Reading the interface of a minibinder for a fatty acid synthase

How does a small helical protein hold on to a surface where greasy side chains lie among charged groups and exposed backbone? Burying the greasy ones is generally favorable, but a polar group stripped of water usually needs a new partner. This is the problem posed by 3-oxoacyl-[acyl-carrier-protein] synthase 2 from Pasteurellaceae.

Target sequence: MQKVYITAVSQQNAQTAKLNPWQQSSMLGQTQNLPYFRAFEQPLLNFEQLCTYLENHIDNLLTQRGWQADRLHNTPILLGSTAYLMSDCEFRWQNNQPLPQEYSLSVIAERLKARYQTQVFSFATSCTSSAQAMGYAYQMIAQEQCERALVVGFEMFNRLTFEHFNAMHLLAEDLPYQPFVQSNGIILGEGIACMVLENQPNPEKKLEISAITTITDHHNLTNSSAEEFAQLIGNCLHKAGLQAHQLAGIKVHAVGGNSDEMEIAFLQQQFPTIPCLLAKSHLGHSLGASGAMETAWLWQQLQQENADCLFIRPQGAIEKQSQPLSTGYYLNYFLGFGGSNIAWILHWQGKV

Starting binder, 86 residues: SKKEKKIKEYKELAEDNGTELSDEEIEEIYEILKEFVEDLIKDKKMTKEEKFEAIIKQLASLTKKFNMPLMLTIHMFVEMMILLQN

Structure prediction before any mutation:
Amino acid sequence: MQKVYITAVSQQNAQTAKLNPWQQSSMLGQTQNLPYFRAFEQPLLNFEQLCTYLENHIDNLLTQRGWQADRLHNTPILLGSTAYLMSDCEFRWQNNQPLPQEYSLSVIAERLKARYQTQVFSFATSCTSSAQAMGYAYQMIAQEQCERALVVGFEMFNRLTFEHFNAMHLLAEDLPYQPFVQSNGIILGEGIACMVLENQPNPEKKLEISAITTITDHHNLTNSSAEEFAQLIGNCLHKAGLQAHQLAGIKVHAVGGNSDEMEIAFLQQQFPTIPCLLAKSHLGHSLGASGAMETAWLWQQLQQENADCLFIRPQGAIEKQSQPLSTGYYLNYFLGFGGSNIAWILHWQGKV
Amino acid sequence: SKKEKKIKEYKELAEDNGTELSDEEIEEIYEILKEFVEDLIKDKKMTKEEKFEAIIKQLASLTKKFNMPLMLTIHMFVEMMILLQN
Repeated sequence: MQKVYITAVSQQNAQTAKLNPWQQSSMLGQTQNLPYFRAFEQPLLNFEQLCTYLENHIDNLLTQRGWQADRLHNTPILLGSTAYLMSDCEFRWQNNQPLPQEYSLSVIAERLKARYQTQVFSFATSCTSSAQAMGYAYQMIAQEQCERALVVGFEMFNRLTFEHFNAMHLLAEDLPYQPFVQSNGIILGEGIACMVLENQPNPEKKLEISAITTITDHHNLTNSSAEEFAQLIGNCLHKAGLQAHQLAGIKVHAVGGNSDEMEIAFLQQQFPTIPCLLAKSHLGHSLGASGAMETAWLWQQLQQENADCLFIRPQGAIEKQSQPLSTGYYLNYFLGFGGSNIAWILHWQGKV
Repeated sequence: SKKEKKIKEYKELAEDNGTELSDEEIEEIYEILKEFVEDLIKDKKMTKEEKFEAIIKQLASLTKKFNMPLMLTIHMFVEMMILLQN
């Protein structure tokens, strides 16, 4: 099997956009403002706006790599999202524009296929959609089916998912968003992350995907979420040939919901000396885009002078510390309980 | 039949997203949504915005009752919006 590297990233998220993080919820005579992490100036993206953003980010990857567009002819594109075109559906409704009779989620894939003349695969299964896209792209390269692939995760504001989470009483009502530190609910977020995966490293920023593990057992619902989580992490470490103390860091799931206690208990016991990195504090929970967005976020964090880390100590204390991120192995995990749970090890070596 | 194909589609989508719904539960969901959409089409007094909000509220209610996965909710939302435009 060939080694697989992340070699370029292009992303747009709430951390860089710094837009108003308050979104009005209005449902049949009830009005309130709730946090939502915005990445786009438009309140709803239509199809053309979304595709233009995606194409601009993909084209930026080409520029970073010094590629002409024909390089993509043998470079599959793998898309991950939960809500795909829901913002366009709502935009058309609000503006009295007709919906197609066969309004397929594949229309984005067909647009990109036409523009880049390559295969496009779509993943829309849960909050791990773009993490599944990463896993599929990894396997294609590792098994020598292609030399490179693009992974694209995206999510856009739409009232359906926002109000759905609100109606389920899952949303945080205030800022700041600090999962593990304050378990006050979920803040959703939007954004785009695009990345290049290749069988050769970026010599300035060597980042290898060393192991990927998935747990998707639907037929055995008697296992607790904690048992499935422990199995996921244990299998990933074993596949990488690593023990817990050998990790340089962990990018946690940390959604600010019911799963936080289980994560904290496991991290407290297994990784008390390992810095935890919380992408959602900066990005929000971007649903199906989170696998790609949080990986792209980590790519940027590894290149910063300092990163904000949490340590979950054996006594249960949570310690905050700003520190450099060392070279070494970073465990990343993405939870979509009841569906696919994915973990992988990234090996950061920096400039080689 | 068309109904049988839809029920099978909904069941597969729920299972792919980690939720087991019985055939009876999916049929109940289908019939509730069918009647709900028919009532919205006939309602000449509700604004488009009110119908839109009623759809979101109905889907949230069904999600609480049946523990529907988000992907099924999104799928059903799009189907209802297409039906209402006609």

All structures and binding outcomes here are computed, and none comes from an experiment. Each mutant of the binder is built on, and compared with, the best design so far, called the template.

What does E53K/I74N do? Binder Glu53 touches target Met27 and forms a salt bridge with Arg159, while binder Ile74, on helix 4, sits among target Thr82, Ala83, Met86, Leu160 and Thr161.

Prediction: The mutant scores level with the template, which stays. Lys53 hydrogen-bonds to target Ser26 and Asn74 to the target's Thr82 backbone, perhaps offsetting the lost salt bridge and packing.

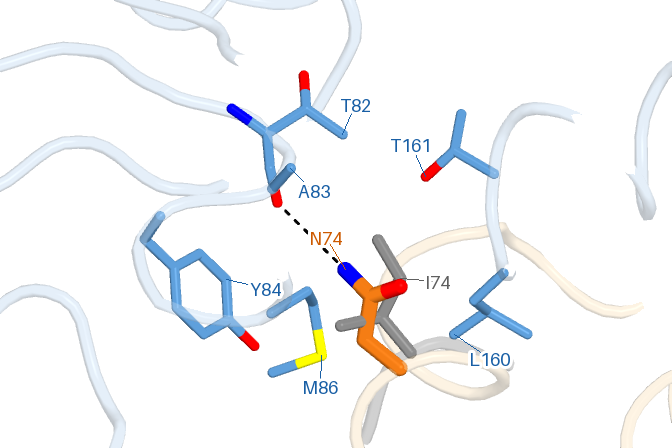
I74N, with the old side chain gray, the new one orange, and target residues including Thr82 and Met86 blue. The close-ups each come from a single predicted structure, whose polar contacts are dashed; the text goes by what most predictions agree on, which may be fewer bonds.

How does G18Y/Q85I fare? The binder's loop residue Gly18 and helix 4 residue Gln85 hydrogen-bond to the target backbone at Gly338 and Leu99, respectively.

Prediction: It is expected to be a weaker binder. Tyr18 lies against target Thr216, Gly339 and Ser340, and Ile85 against target Trp93, Pro98 and Leu99. This packing may not repay the original hydrogen bonds.

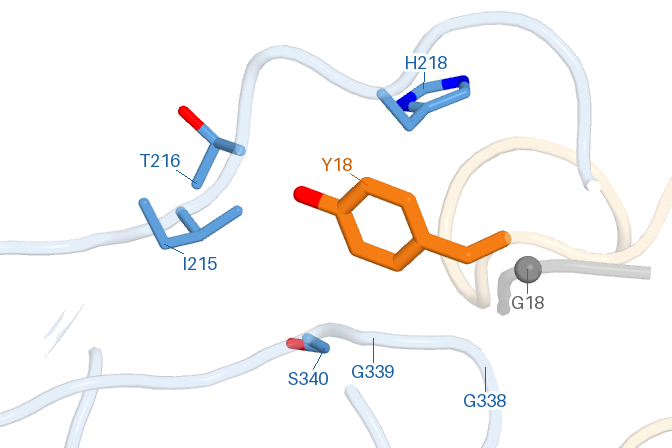
G18Y near target Thr216, Gly338 and Ser340.

What about D16N/G18N? Binder Asp16, on helix 1, only grazes target His218, and Gly18 has its backbone bond to target Gly338.

Prediction: This is a better predicted binder and becomes the template. Asn16 makes no lasting contact, whereas Asn18 both rests against target Gly338 and bonds to its backbone. That suggests Asn18 helps, although removing the charge at position 16 could also contribute.

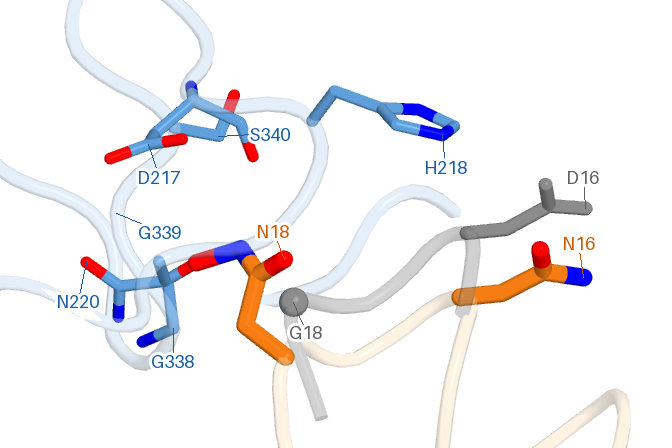
D16N/G18N near target His218 and Gly338.

What follows from L70H/I82V? On helix 4, binder Leu70 meets target Thr161 and His164, and Ile82 meets target Gln101.

Prediction: The mutant scores far below the template. His70 keeps both neighbors and adds a hydrogen bond to target Thr161, while Val82 shifts to target Leu99. Burying a bulky polar ring may be costly, as may shortening residue 82.

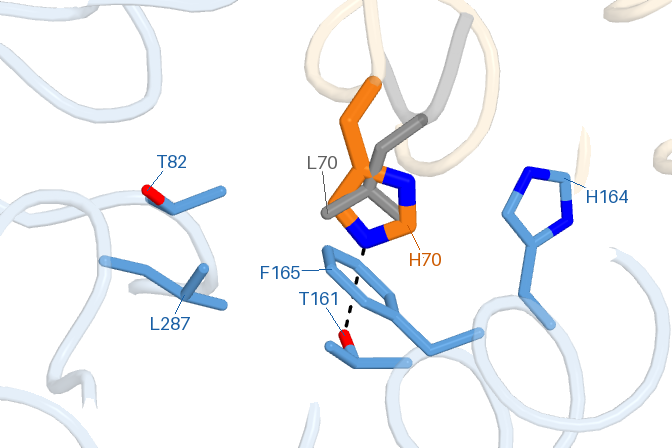
L70H beside target Thr161 and His164.

Where does F52H/I82Y lead? Binder Phe52, on helix 3, contacts target Glu90, Trp93 and Arg159, and Ile82 touches target Gln101.

Prediction: The pair is predicted to be tolerated, but is not kept. His52 trades target Arg159 for Gln94. Tyr82 spreads along the target loop from Leu99 to Tyr103 and bonds to its backbone, so added contacts need not mean a better design.

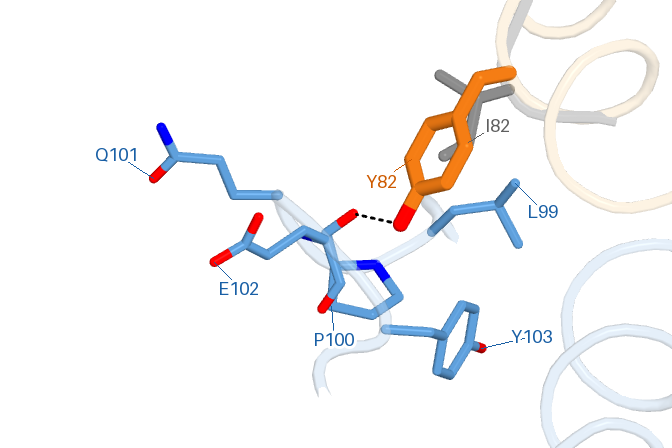
I82Y along target Leu99 to Tyr103.

Does L70I/I74N change anything? Binder Leu70 touches target Thr161 and His164, and Ile74 touches target Ala83, Met86 and Leu160.

Prediction: Expected binding is about the same, and the template stays. Ile70 moves to target Thr82 and Phe165. Asn74 again bonds to the target's Thr82 backbone, which may compensate for burying its amide.

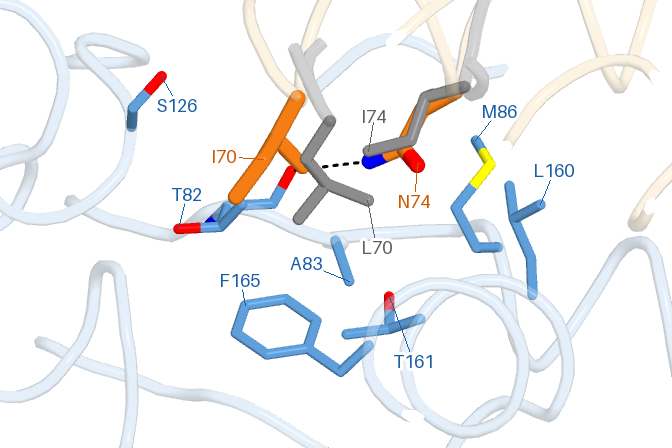
L70I/I74N among target Thr82, Met86 and Phe165.

What happens with I56V/I74M? Binder Ile56, on helix 3, rests on target Arg159, Leu160 and Glu163, and Ile74 on target Ala83, Met86 and Leu160.

Prediction: The result is a poorer predicted binder. Val56 retains only target Glu163, while Met74 adds target Thr82. Lost packing at 56 or a longer, more flexible chain at 74 could be responsible.

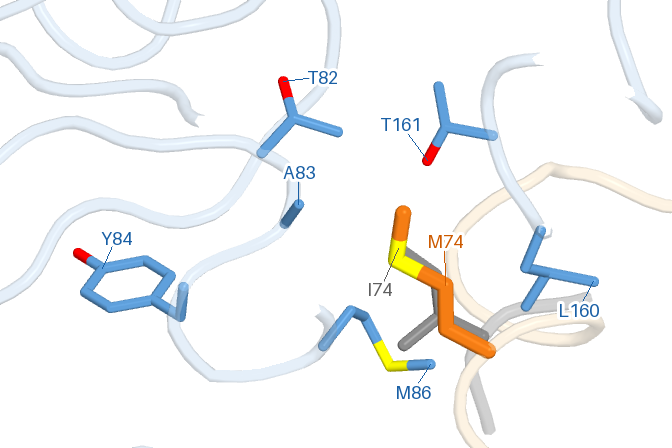
I74M among target Thr82, Met86 and Leu160.

How does T63I/L84V compare? Binder Thr63, on helix 3, hydrogen-bonds to target His164 and touches Met168, while Leu84, on helix 4, leans on target Trp93.

Prediction: It scores about even and is set aside. Ile63 loses the bond but reaches target Ala167, possibly a fair exchange, and Val84 still meets target Trp93.

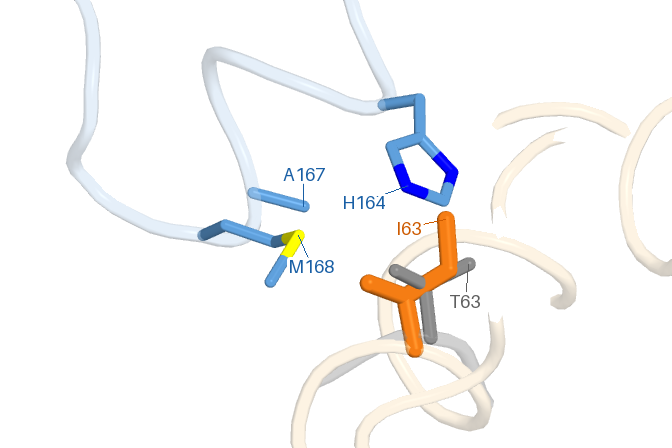
T63I beside target His164, Ala167 and Met168.

What of K57R/Q85K? Binder Lys57, on helix 3, brushes target Met27, and Gln85 bonds to the target's Leu99 backbone.

Prediction: The pair is predicted to be severely damaging. Arg57 contacts target Leu28, and Lys85 lies on target Trp93 and Pro98 without the backbone bond. Both mutants lacking Gln85 suffer, which implicates its amide, though neither isolates it.

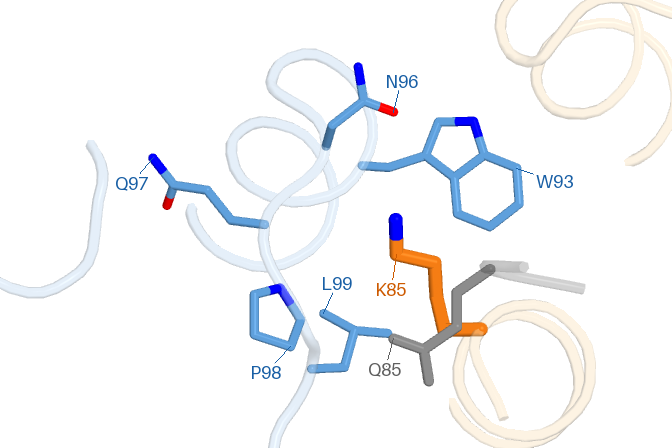
Q85K near target Trp93, Pro98 and Leu99.

What does N18T/I74F bring? Binder Asn18 bonds to target Gly338, and Ile74 nestles against target Ala83, Met86 and Leu160.

Prediction: A weaker binder is expected. Thr18 keeps that bond and adds one to target His218, while Phe74 exchanges target Ala83 for Thr82 and Thr161. The contacts offer no clear explanation, though the ring may crowd its site.

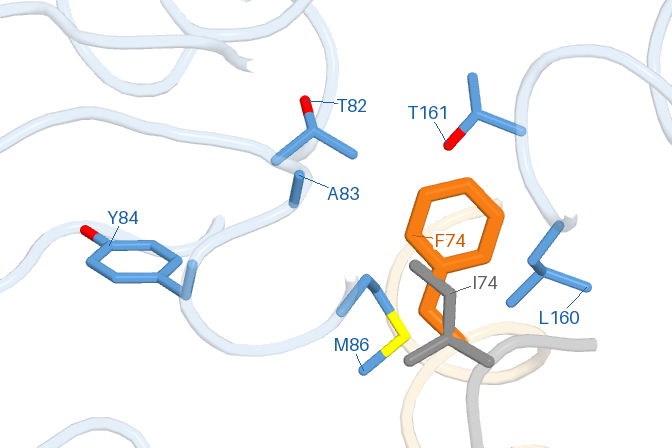
I74F among target Thr82, Met86 and Thr161.

How does E53A/L70I turn out? Binder Glu53 pairs with target Arg159, and Leu70 contacts target Thr161 and His164.

Prediction: The mutant scores above the template and replaces it. Ala53 touches target Leu28, and Ile70 fits against target His164, Phe165 and Met168. The binder shifts, and its Glu49 takes over the salt bridge. Since L70I brought no gain alongside I74N, the benefit may depend on the combination.

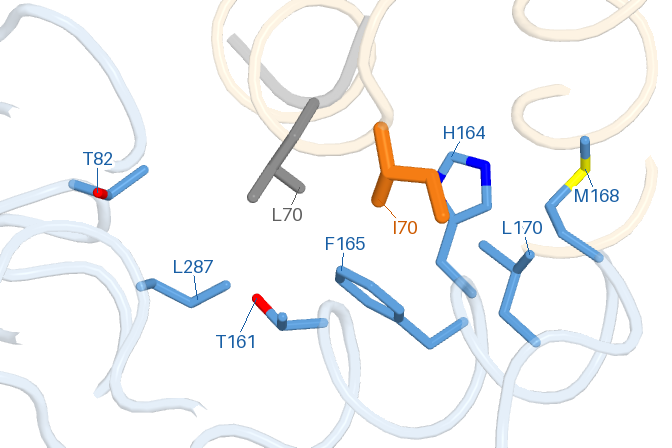
L70I beside target His164, Phe165 and Met168.

What is the effect of H75P/I82L? Binder His75, on helix 4, hydrogen-bonds to target Tyr103 and the Thr82 backbone, and touches Ala83, Tyr84 and Met86. Binder Ile82 now contacts target Leu99, Gln101 and Tyr103.

Prediction: This is a far poorer predicted binder. Pro75 hardly reaches target Tyr103, Leu82 keeps only target Leu99, and the binder moves. Proline lacks a backbone NH and may distort the helix.

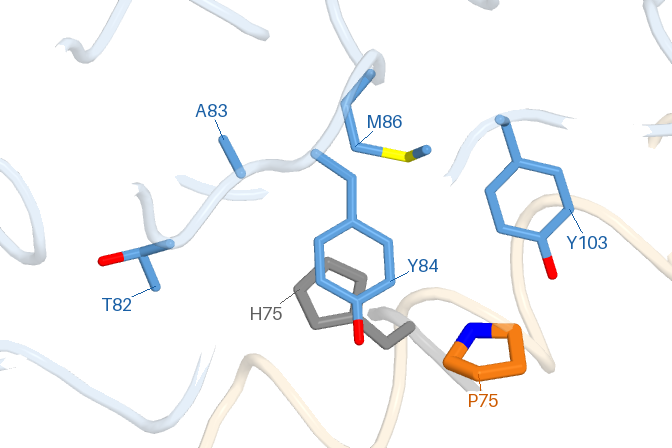
H75P near target Thr82, Tyr84 and Tyr103.

And H75N/E79R? Binder His75 spans target Thr82, Tyr84 and Tyr103, and Glu79, a helical turn away, also touches that Tyr103.

Prediction: The mutations are predicted to be tolerated, and the template stays. Asn75 and Arg79 both hydrogen-bond to target Tyr84, and Arg79 also to the target's Tyr103 backbone, plausibly replacing what the histidine supplied.

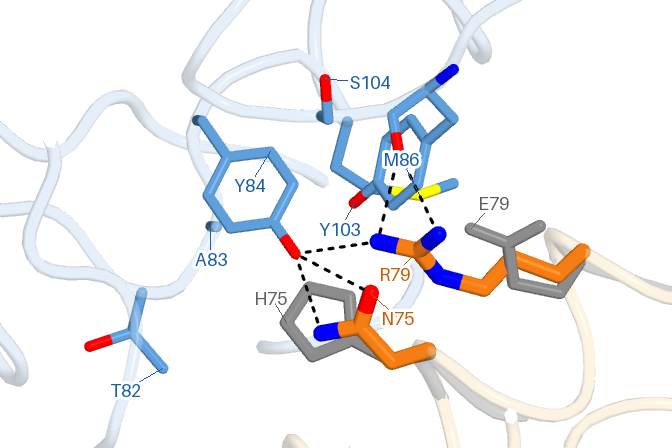
H75N/E79R near target Tyr84 and Tyr103.

Does I70T/E79T matter? Binder Ile70 lies against target His164, Phe165 and Met168, and Glu79 against target Tyr103.

Prediction: It scores much like the template and is not adopted. Thr70 loses target Met168 but bonds through its backbone to His164, and Thr79 still touches target Tyr103. Threonine's branched shape may stand in for isoleucine's.

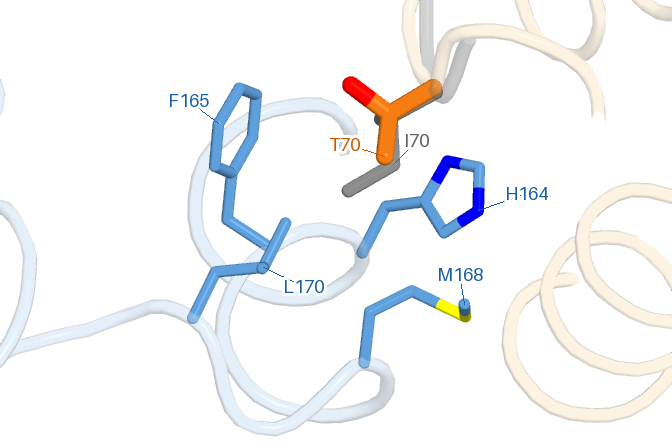
I70T beside target His164, Phe165 and Met168.

What comes of E49D/E79H? Binder Glu49, on helix 3, holds the salt bridge to target Arg159, and Glu79 rests on target Tyr103.

Prediction: Modelled binding hardly changes, so the template remains. His79 keeps its neighbor, while the shorter Asp49 scarcely reaches target Arg159, suggesting that the bridge adds little.

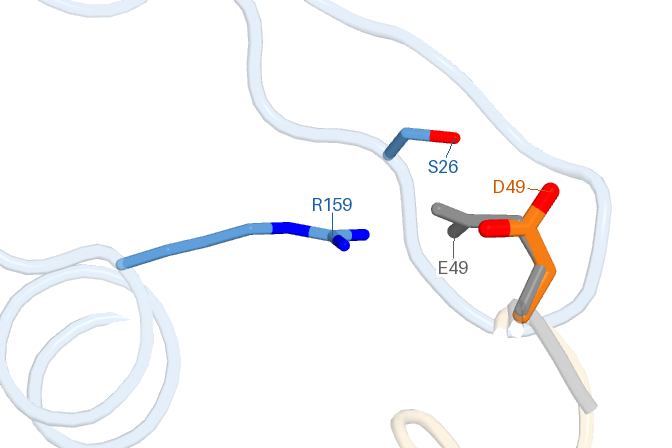
E49D near target Ser26 and Arg159.

How does I56V/F77L do? Binder Ile56 contacts target Met27, Leu160, Glu163 and His164, and Phe77, on helix 4, shares target Leu160.

Prediction: The pair is predicted to be neutral and is not kept. Val56 retains target Met27 and Glu163, and Leu77 has no stable contact. Why these losses cost so little is unclear, but they hint that Met74 was the liability in I56V/I74M, albeit on another template.

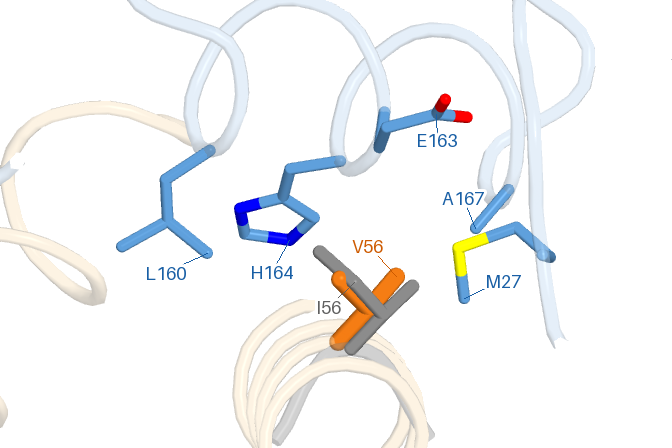
I56V among target Met27, Leu160 and Glu163.

What about E49D/A53M? Binder Glu49 pairs with target Arg159, and Ala53 touches target Leu28.

Prediction: The mutant is an equivalent predicted binder, and the template stands. Asp49 again gives up the bridge, and Met53 turns to target Met27, so this patch appears permissive.

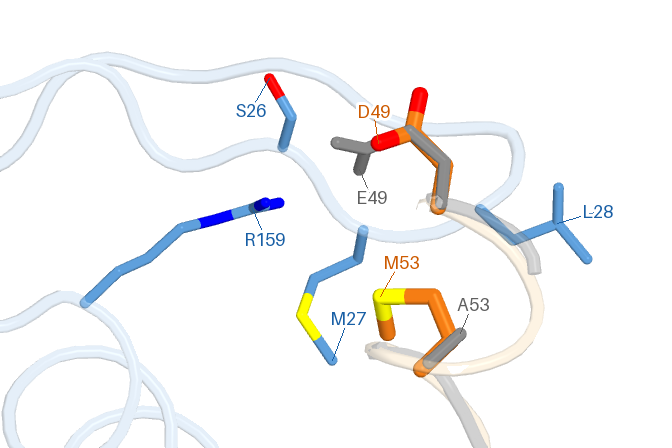
E49D/A53M near target Met27, Leu28 and Arg159.

The best design carries D16N/G18N/E53A/L70I. It is expected to be a far stronger binder than the start, and its interface is modelled with confidence.

Final sequence: SKKEKKIKEYKELAENNNTELSDEEIEEIYEILKEFVEDLIKDKKMTKEEKFAAIIKQLASLTKKFNMPIMLTIHMFVEMMILLQN

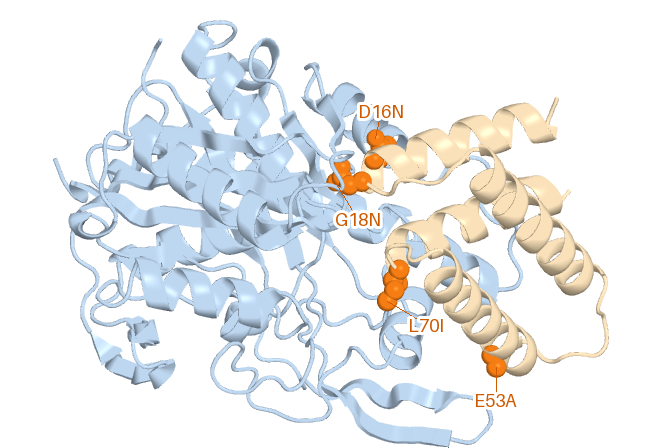
The final complex, with the target pale blue, the binder pale orange and the mutated side chains as orange spheres.

What does this target want? The predictions favor a largely nonpolar face on binder helices 3 and 4, with Phe52, Ile56, Ile70, Met71 and Ile74 covering the target around Met86, Leu160 and His164. Position 70 suits a compact branched residue, isoleucine or threonine. Position 74 accepts isoleucine or a similarly sized asparagine that finds a hydrogen bond.

Around that core, the predictions favor polar side chains that reach the target backbone: binder Asn18 at target Phe337 or Gly338, Gln85 at target Leu99, and His75 at target Thr82, although Asn75 paired with Arg79 also serves. Binder position 82 does well with isoleucine or tyrosine, and positions 49, 53 and 79 allow variety.

They disfavor proline within helix 4, histidine at 70, methionine or phenylalanine at 74, tyrosine at 18, and the loss of Gln85. Because the mutations all come in pairs, each of these preferences remains an inference.